# Shaping an antibody against a Bacillaceae recombinase family protein

The target is a recombinase family protein from Bacillaceae, possibly a single domain of it. Its binding site combines strand residues with parts of helices and loops.

Target sequence: MENQEIRAAIYCRTTANNYINLYDQQQKLKKYTNKMGITQIEIFQDMVNSQSFKNRPALNQLLQLTYEKQFDVVIIDSLSRISRYVKECEKICNELYKNNVTLIVHDLICGGSLYE

Starting antibody Fv: VH: QVQLPESGPRLVKPSETLSLTCSVSGESISIETNAWTWIRQHPGKGLEWIGNIYASGRTFYSPSLKTRLTISIDTSKNQFYLRLNSATAADTAVYYCARLDLDFDKSTKRYHRDAVWGQGTTVTVSS VL: DIVMTQSPLSLPVTPGEPASISCRSSQSLSSVNGQYGVDWYLQKPGQSPQLLIYLGSNRFSGVPDRFSGSGSGTYFTLKISRVEAEDVGVYYCMQSLSSPWTFGQGTKVEIK

In silico complex, binder last:
């Protein structure tokens, strides 16, 4: 029977050399996606300071793949993982929305805040 | 059928602690996405958010009440609590507990909010 | 703190006619997936508040389709296409995607 399989991308970002934080993000978001029954998952991660869009190669790759309709859902901890600049976050959220890519912000559902 | 009866003393003397209990029935208080919330309404006035707590123990407090306020949760009793120290007459209000859920619904691919409110309890702070 | 300002504060209505209530935020509200963090509640006389519209425009389960929400940025509207007598009470908007959560002052809807 036709089960619509949701294709999910998990995006994680931390400062350089903070491997524990990156691992914790991955495990938390994987646990959440497993709880939702999502089995098609690809993980994108950056270890950089969040200064501009250009310093995050995994995010750039993810956004290109969403434009190419490769994912139905993007899952992140908070919008601050995308950018510390609210205007840039809004642009990226609008692009995802226009491409019918759903953004799940995990901290929103457990912490009551869209930004950290 | 989630129900959230509020309980506690209805008369509190000035300088004493206002203490209320919200008893949750019909679901577990351990559900991660629920913001277990206190809201009050002063006589003839609008609604004021006091604060909330999540099953994780994470709390958020109104800045105007923060220094006097503690919200806590007891998962074994399926209850959460409000303590407001150093009560004054300005704390006289109807106090509501509420469960405010925010979760992602996979079938619609949208965020969904649910809300259940208690019936409210009037607390008067007076000598 | 985000201040939510409702207008009007008092709204006398005739049953069968439309009604509109607005809510302005002191700063632009964030959205996710096209959903804005504004909820609408109705407090009927002698009752607890009940949810009508969540996240800008989403009708809560069991709420009649005469209620609709819309808006973006700093300006949000609740509309009742044909007011019924049971719709009287005080309507509140609330923003809840930013701490502290804040309510508008309320709009008292009453039969004229």
């Amino acid at each position: 029977m036709e089960n619509q399989e949701i294709r999910a991308a998990i995006y994680c970002r931390t400062t350089a050399n903070n491997y524990i934080n990156l691992y914790d993000q991955q495990q938390k978001l994987k646990k959440y996606t497993n709880k939702m029954g999502i089995t098609q998952i690809e993980i994108f991660q950056d270890m950089v300071n969040s200064q501009s869009f250009k310093n995050r190669p995994a995010l750039n790759q993810l956004l290109q793949l969403t434009y190419e309709k490769q994912f139905d859902v993007v899952i992140i901890d908070s919008l601050s993982r995308i950018s510390r600049y609210v205007k840039e976050c809004e642009k990226i959220c609008n692009e995802l929305y226009k491409n019918n890519v759903t953004l799940i912000v995990h901290d929103l559902i457990c912490g009551g805040s869209l930004y950290e | 059928q989630v129900q959230l009866p509020e309980s506690g003393p209805r008369l509190v003397k000035p300088s004493e602690t206002l203490s209320l209990t919200c008893s949750v029935s019909g679901e577990s208080i351990s559900i991660e996405t629920n913001a277990w919330t206190w809201i009050r309404q002063h006589p003839g006035k609008g609604l004021e958010w006091i604060g909330n707590i999540y099953a994780s123990g994470r709390t958020f407090y109104s800045p105007s009440l923060k220094t006097r306020l503690t919200i806590s949760i007891d998962t074994s009793k399926n209850q959460f609590y409000l303590r407001l120290n150093s009560a004054t007459a300005a704390d006289t209000a109807v106090y509501y507990c509420a469960r405010l859920d925010l979760d992602f619904d996979k079938s619609t691919k949208r965020y969904h909010r649910d809300a259940v409110w208690g019936q409210g309890t009037t607390v008067t702070v007076s000598s | 703190d985000i201040v939510m300002t409702q207008s009007p504060l008092s709204l006398p209505v005739t049953p069968g006619e439309p009604a509109s209530i607005s809510c302005r935020s002191s700063q632009s509200l964030s959205s996710v997936n096209g959903q804005y963090g504004v909820d609408w509640y109705l407090q009927k006389p002698g009752q607890s508040p009940q949810l009508l519209i969540y996240l800008g425009s989403n009708r809560f389960s069991g709420v009649p389709d005469r209620f609709s929400g819309s808006g973006s940025g700093t300006y949000f509207t609740l509309k009742i296409s044909r007011v019924e007598a049971e719709d009287v009470g005080v309507y509140y908007c609330m923003q809840s995607l930013s701490s502290p959560w804040t309510f508008g002052q309320g709009t008292k809807v009453e039969i004229k």

All structures and outcomes here are computed, not measured. Numbering runs sequentially along each chain. Antibody residues are marked heavy or light, and each variant is built on and compared with the working design, the best so far.

## Heavy CDR2 and the target's glycine loop

What does heavy p.Thr33Met + heavy p.Arg58Ser do? It underperforms badly in silico. Heavy Thr33 grazes target Ile109 and heavy Arg58 rests on target Gly111, but the variant cannot be placed reliably, so its contacts are unknown. Methionine may crowd the site, or serine may be too short to reach the loop.

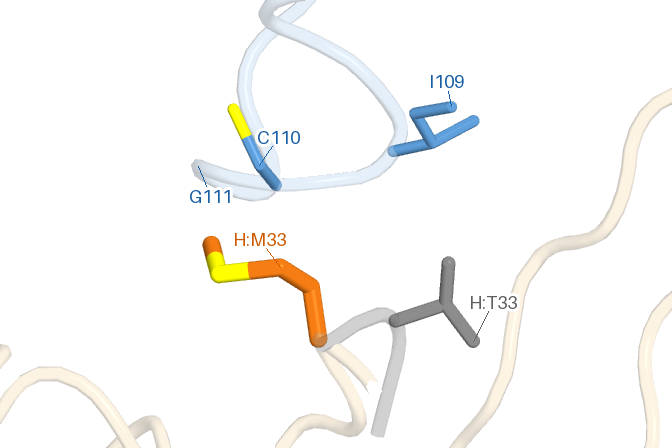
Heavy p.Thr33Met is overlaid on the earlier pose near target Ile109, Cys110 and Gly111, with the old side chain gray, the new one orange and the target blue. Each close-up shows one of several predicted models, with close polar atoms joined by dashes; only those that persist from model to model count as bonds in the text.

How does heavy p.Phe60His + light p.Val38Leu fare? It outperforms in silico and becomes the working design. Where phenylalanine lay against target Gly111, histidine hydrogen bonds to its backbone. Glycine leaves its backbone accessible, which plausibly suits a polar ring. Light position 38 has no lasting target contact before or after, though an indirect effect is possible.

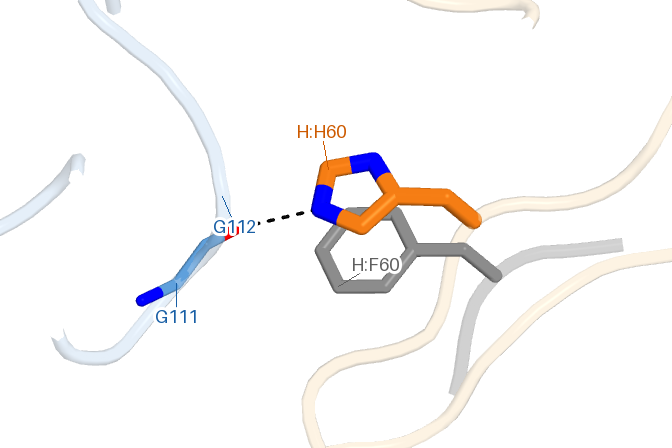
Heavy p.Phe60His is shown with target Gly111 and Gly112.

## Heavy CDR3, light CDR1 and their neighbors

What follows from heavy p.Phe104Val + heavy p.Lys106Tyr? The pair is predicted to be helpful and is kept. Valine retains target Ile104 while giving up Met36 and Thr102. Tyrosine loses lysine's hydrogen bond to the target Met36 backbone, but bonds to target Tyr32 and spreads beyond Ile6 and Ile38 onto Asn3, Met36 and Ile104. A ring probably suits this mostly nonpolar patch better than a charge.

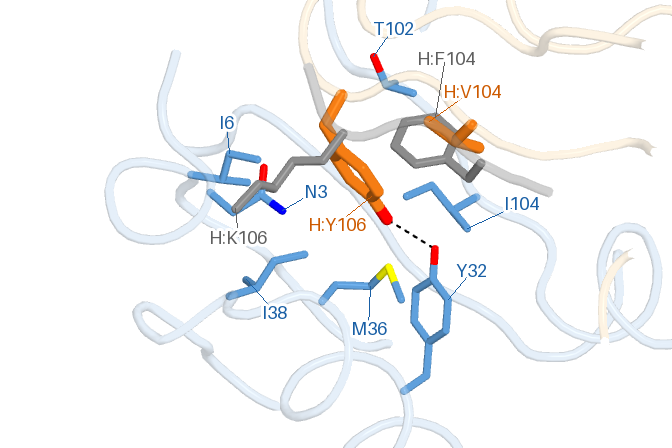
Heavy p.Phe104Val + heavy p.Lys106Tyr appears among target Ile6, Tyr32, Met36, Ile38 and Ile104.

What about heavy p.Arg58Lys + light p.Asn33Gln + light p.Gly37Leu? This variant outperforms in silico, and all three mutations carry forward. Light Asn33 touched target Thr102 and bonded to the Leu103 backbone. Glutamine, one methylene longer, also bonds to the backbones of target Cys93 and Val101 and lies against Tyr97. Heavy Lys58 stays on target Gly111, and light Leu37 just reaches target Leu108. Glutamine's reach is an attractive explanation, but its contribution is not isolated.

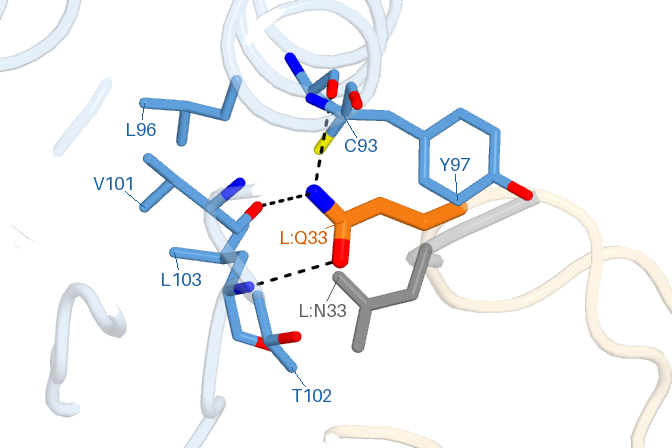
Light p.Asn33Gln is shown with target Cys93, Tyr97, Val101, Thr102 and Leu103.

Where does heavy p.Lys58Arg + light p.Ser31Thr lead? It is predicted to be very harmful. Arginine keeps target Gly111 and adds a backbone hydrogen bond, while threonine brushes target Leu108 as well as the Leu114 that serine grazed. Meanwhile, heavy Tyr54 loses its hold on target Gly112, suggesting that a new bond can come at a neighbor's expense.

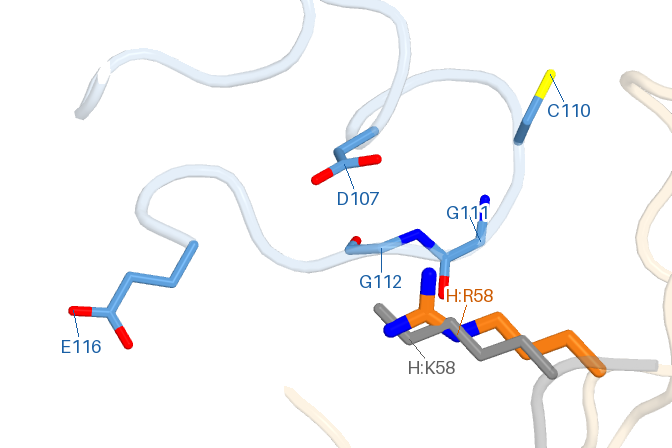
Heavy p.Lys58Arg appears beside target Cys110, Gly111 and Gly112.

How does heavy p.Tyr106Glu + heavy p.Tyr111Pro compare? It falls far below the working design in silico, with no dependable bound arrangement. Glutamate would bring a charge to the nonpolar patch around target Ile6 and Ile38. Heavy Tyr111 bonds to the backbones of target Leu103 and Val105, whereas proline has no hydrogen bond donor and could reshape the loop.

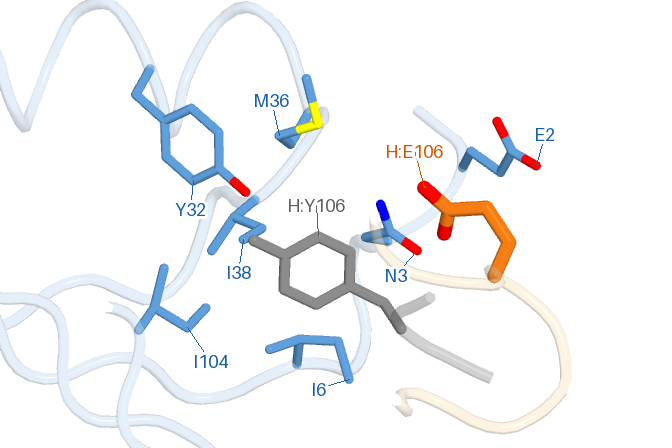
Heavy p.Tyr106Glu is overlaid on the earlier pose near target Ile6, Tyr32, Met36 and Ile38.

What is the effect of heavy p.Val104Met + light p.Ser31Met? The predicted harm is large. Heavy position 104 shifts from target Ile104 to Thr102, and light position 31 trades a faint touch on target Leu114 for contact with Leu108. Heavy Lys109 also loses target Asp72 and Asn100. The longer side chains may push the loops out of place.

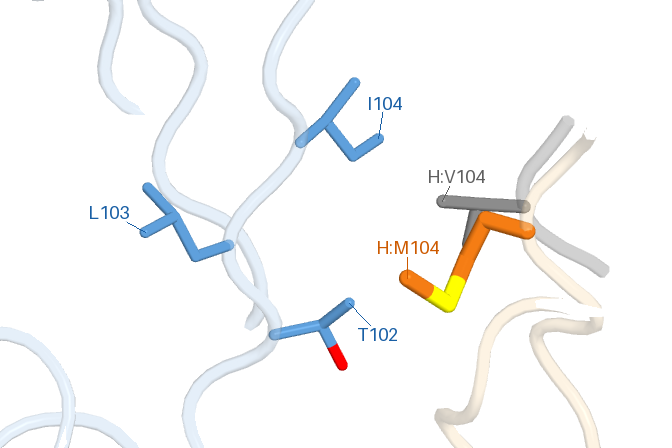
Heavy p.Val104Met is shown with target Thr102, Leu103 and Ile104.

What happens with heavy p.Leu102Val + heavy p.Tyr106Ile + heavy p.Tyr111Trp? It underperforms severely in silico, and its placement is uncertain. Valine may fall short of target Leu108 and Ile109, which leucine reaches. Isoleucine cannot keep tyrosine's side-chain bond to target Tyr32, and tryptophan brings more bulk and no hydroxyl to the target strand. Any of these could contribute.

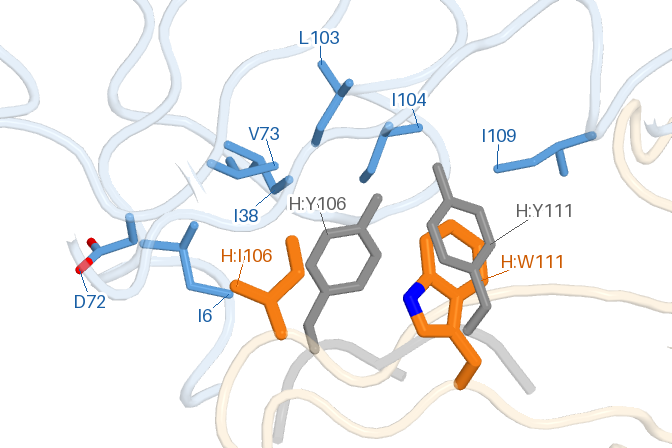
Heavy p.Tyr106Ile + heavy p.Tyr111Trp appears with target Ile6, Ile38, Leu103, Ile104 and Ile109.

And heavy p.Tyr106Leu + light p.Phe60Ala? Predicted to be helpful, this pair enters the working design. Leucine keeps target Asn3, Ile6, Met36 and Ile38 but drops Tyr32, Val73 and Ile104, so neither tyrosine's ring nor its hydrogen bond seems essential. Light position 60 makes no stable target contact in either form, and the contacts alone do not explain the gain.

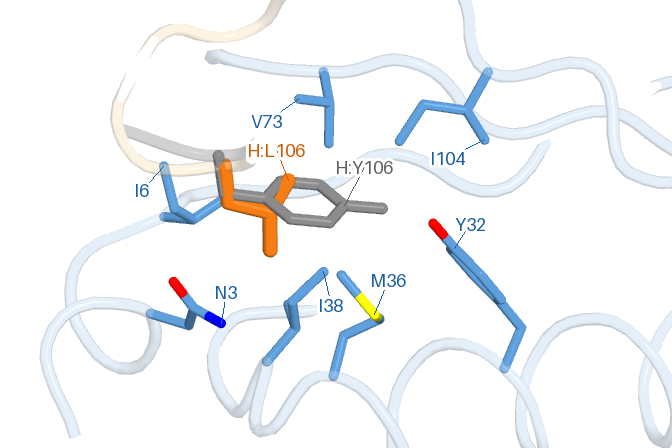
Heavy p.Tyr106Leu is shown among target Asn3, Ile6, Tyr32, Met36 and Ile38.

What comes of heavy p.Ser107Asp + light p.Val32Asn? In silico it underperforms by a wide margin and yields no trustworthy complex. Light Val32 sits against target Leu103, a hydrophobic partner that probably suits asparagine poorly. Heavy Ser107 has no persistent target contact, but a new charge could affect its loop.

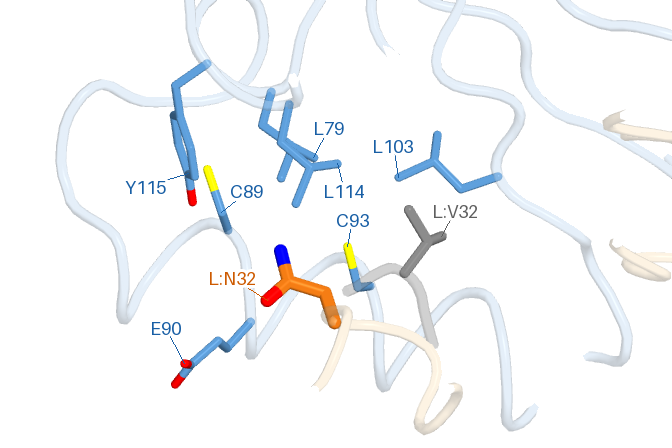
Light p.Val32Asn is overlaid on the earlier pose near target Cys93, Leu103 and Leu114.

How does heavy p.Val104Asn + light p.Val32Leu turn out? It is predicted to be strongly harmful, again without a reliable placement. Asparagine would set a polar amide against target Ile104. Leucine remains hydrophobic but may be too large for valine's place beside target Leu103.

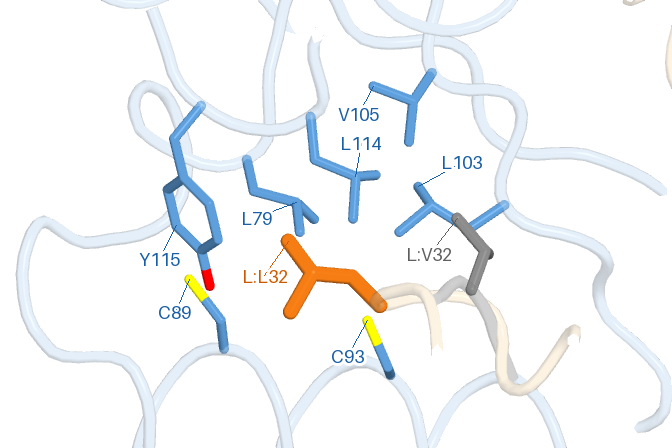
Light p.Val32Leu is overlaid on the earlier pose near target Leu103, Val105 and Leu114.

What does heavy p.Tyr111Leu + light p.Ser31Phe bring? It underperforms sharply in silico. Leucine loses tyrosine's bonds to the target Leu103 and Val105 backbones and only skims Ile109. Phenylalanine covers target Val105, Leu108 and Leu114, much more than serine did, but light Gln33 loses its bonds to target Cys93 and Val101. Added nonpolar contact apparently cannot replace this hydrogen bonding.

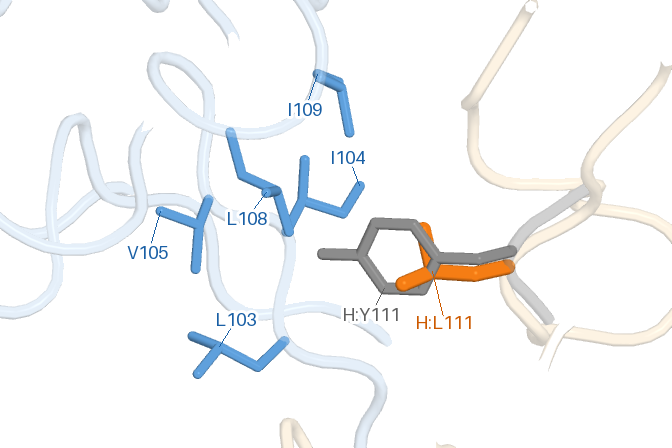
Heavy p.Tyr111Leu is shown with target Leu103, Val105 and Ile109.

## The glycine loop and the helix around target Tyr32

How does heavy p.Tyr54Ser + heavy p.Asp103Asn + heavy p.Ser107Thr perform? It is predicted to be harmful. Heavy Tyr54 spans target Cys110 to Gly112 and bonds to the Gly112 backbone, while serine hardly reaches Cys110. Asparagine drops aspartate's hydrogen bond to target Tyr32, and threonine only grazes target Glu2. New backbone bonds from heavy Asn52 and light Leu97 seem insufficient to compensate.

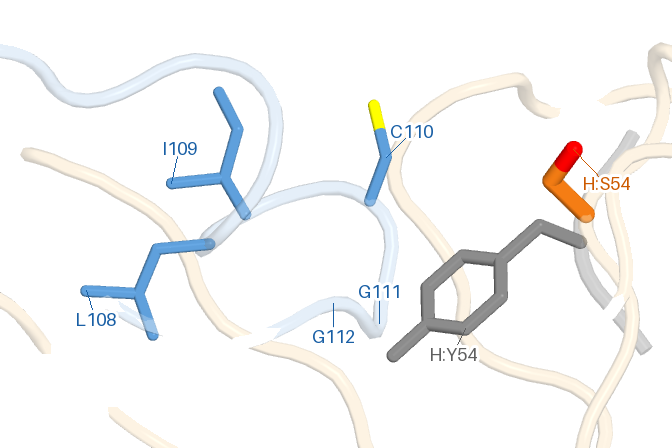
Heavy p.Tyr54Ser appears beside target Cys110, Gly111 and Gly112.

What results from heavy p.Asp103Tyr + light p.Leu97Phe? The pair is predicted to be harmless but about level, so the working design stays. Tyrosine gives up the bond to target Tyr32 and brushes Ile109, while phenylalanine firms up a faint contact with target Leu114. The changes may cancel, or both may matter little.

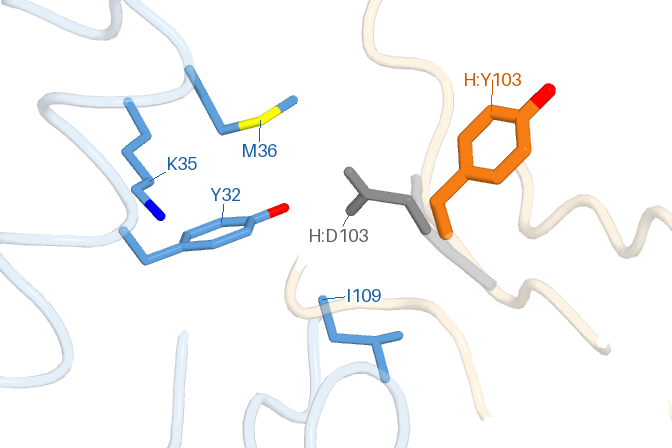
Heavy p.Asp103Tyr is shown with target Tyr32, Lys35, Met36 and Ile109.

What about heavy p.Tyr54Trp + heavy p.Leu106Pro + heavy p.Ser107Trp? This variant greatly underperforms in silico. Heavy Trp54 still covers the glycine loop but lacks the bond to target Gly112. Proline keeps only glancing contact with target Ile6 and Met36, and heavy Trp107, like serine, finds no steady partner. The lost bond and the uncovered patch are both plausible causes.

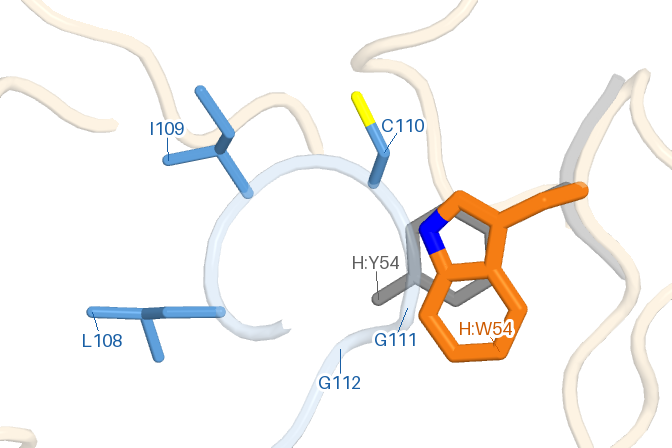
Heavy p.Tyr54Trp appears beside target Cys110, Gly111 and Gly112.

## The whole interface

The best design far outperforms the start in silico. It carries heavy p.Arg58Lys + p.Phe60His + p.Phe104Val + p.Lys106Leu and light p.Asn33Gln + p.Gly37Leu + p.Val38Leu + p.Phe60Ala.

Final sequences: VH: QVQLPESGPRLVKPSETLSLTCSVSGESISIETNAWTWIRQHPGKGLEWIGNIYASGKTHYSPSLKTRLTISIDTSKNQFYLRLNSATAADTAVYYCARLDLDVDLSTKRYHRDAVWGQGTTVTVSS VL: DIVMTQSPLSLPVTPGEPASISCRSSQSLSSVQGQYLLDWYLQKPGQSPQLLIYLGSNRASGVPDRFSGSGSGTYFTLKISRVEAEDVGVYYCMQSLSSPWTFGQGTKVEIK

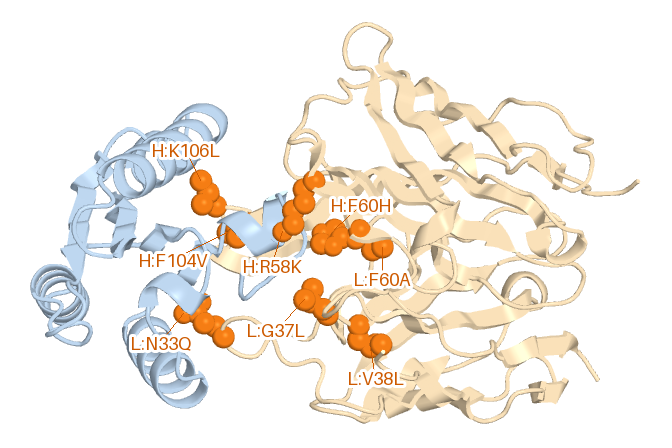
The final complex shows the target in pale blue and the antibody in pale orange, with side chains that differ from the start as orange spheres.

The predictions favor hydrogen bonds to the target's backbone. Heavy Tyr111 and light Gln33 supply them around the target's Leu103 strand, and heavy Tyr54, Lys58 and His60 do so at target Gly111 and Gly112. Alongside these, the models favor modest hydrophobic side chains: heavy Leu106 on target Ile6, Met36 and Ile38, heavy Val104 on target Ile104, heavy Leu102 on target Leu108 and Ile109, and light Val32 on target Leu103.

Because mutations always come in groups, advice on single positions remains an inference. The predictions argue against replacing heavy Tyr54 or Tyr111, putting a charge or proline at heavy position 106, enlarging light Ser31, or exchanging heavy Val104 or light Val32 for longer or polar residues. Above all, they favor nonpolar contact that leaves the backbone hydrogen bonds intact.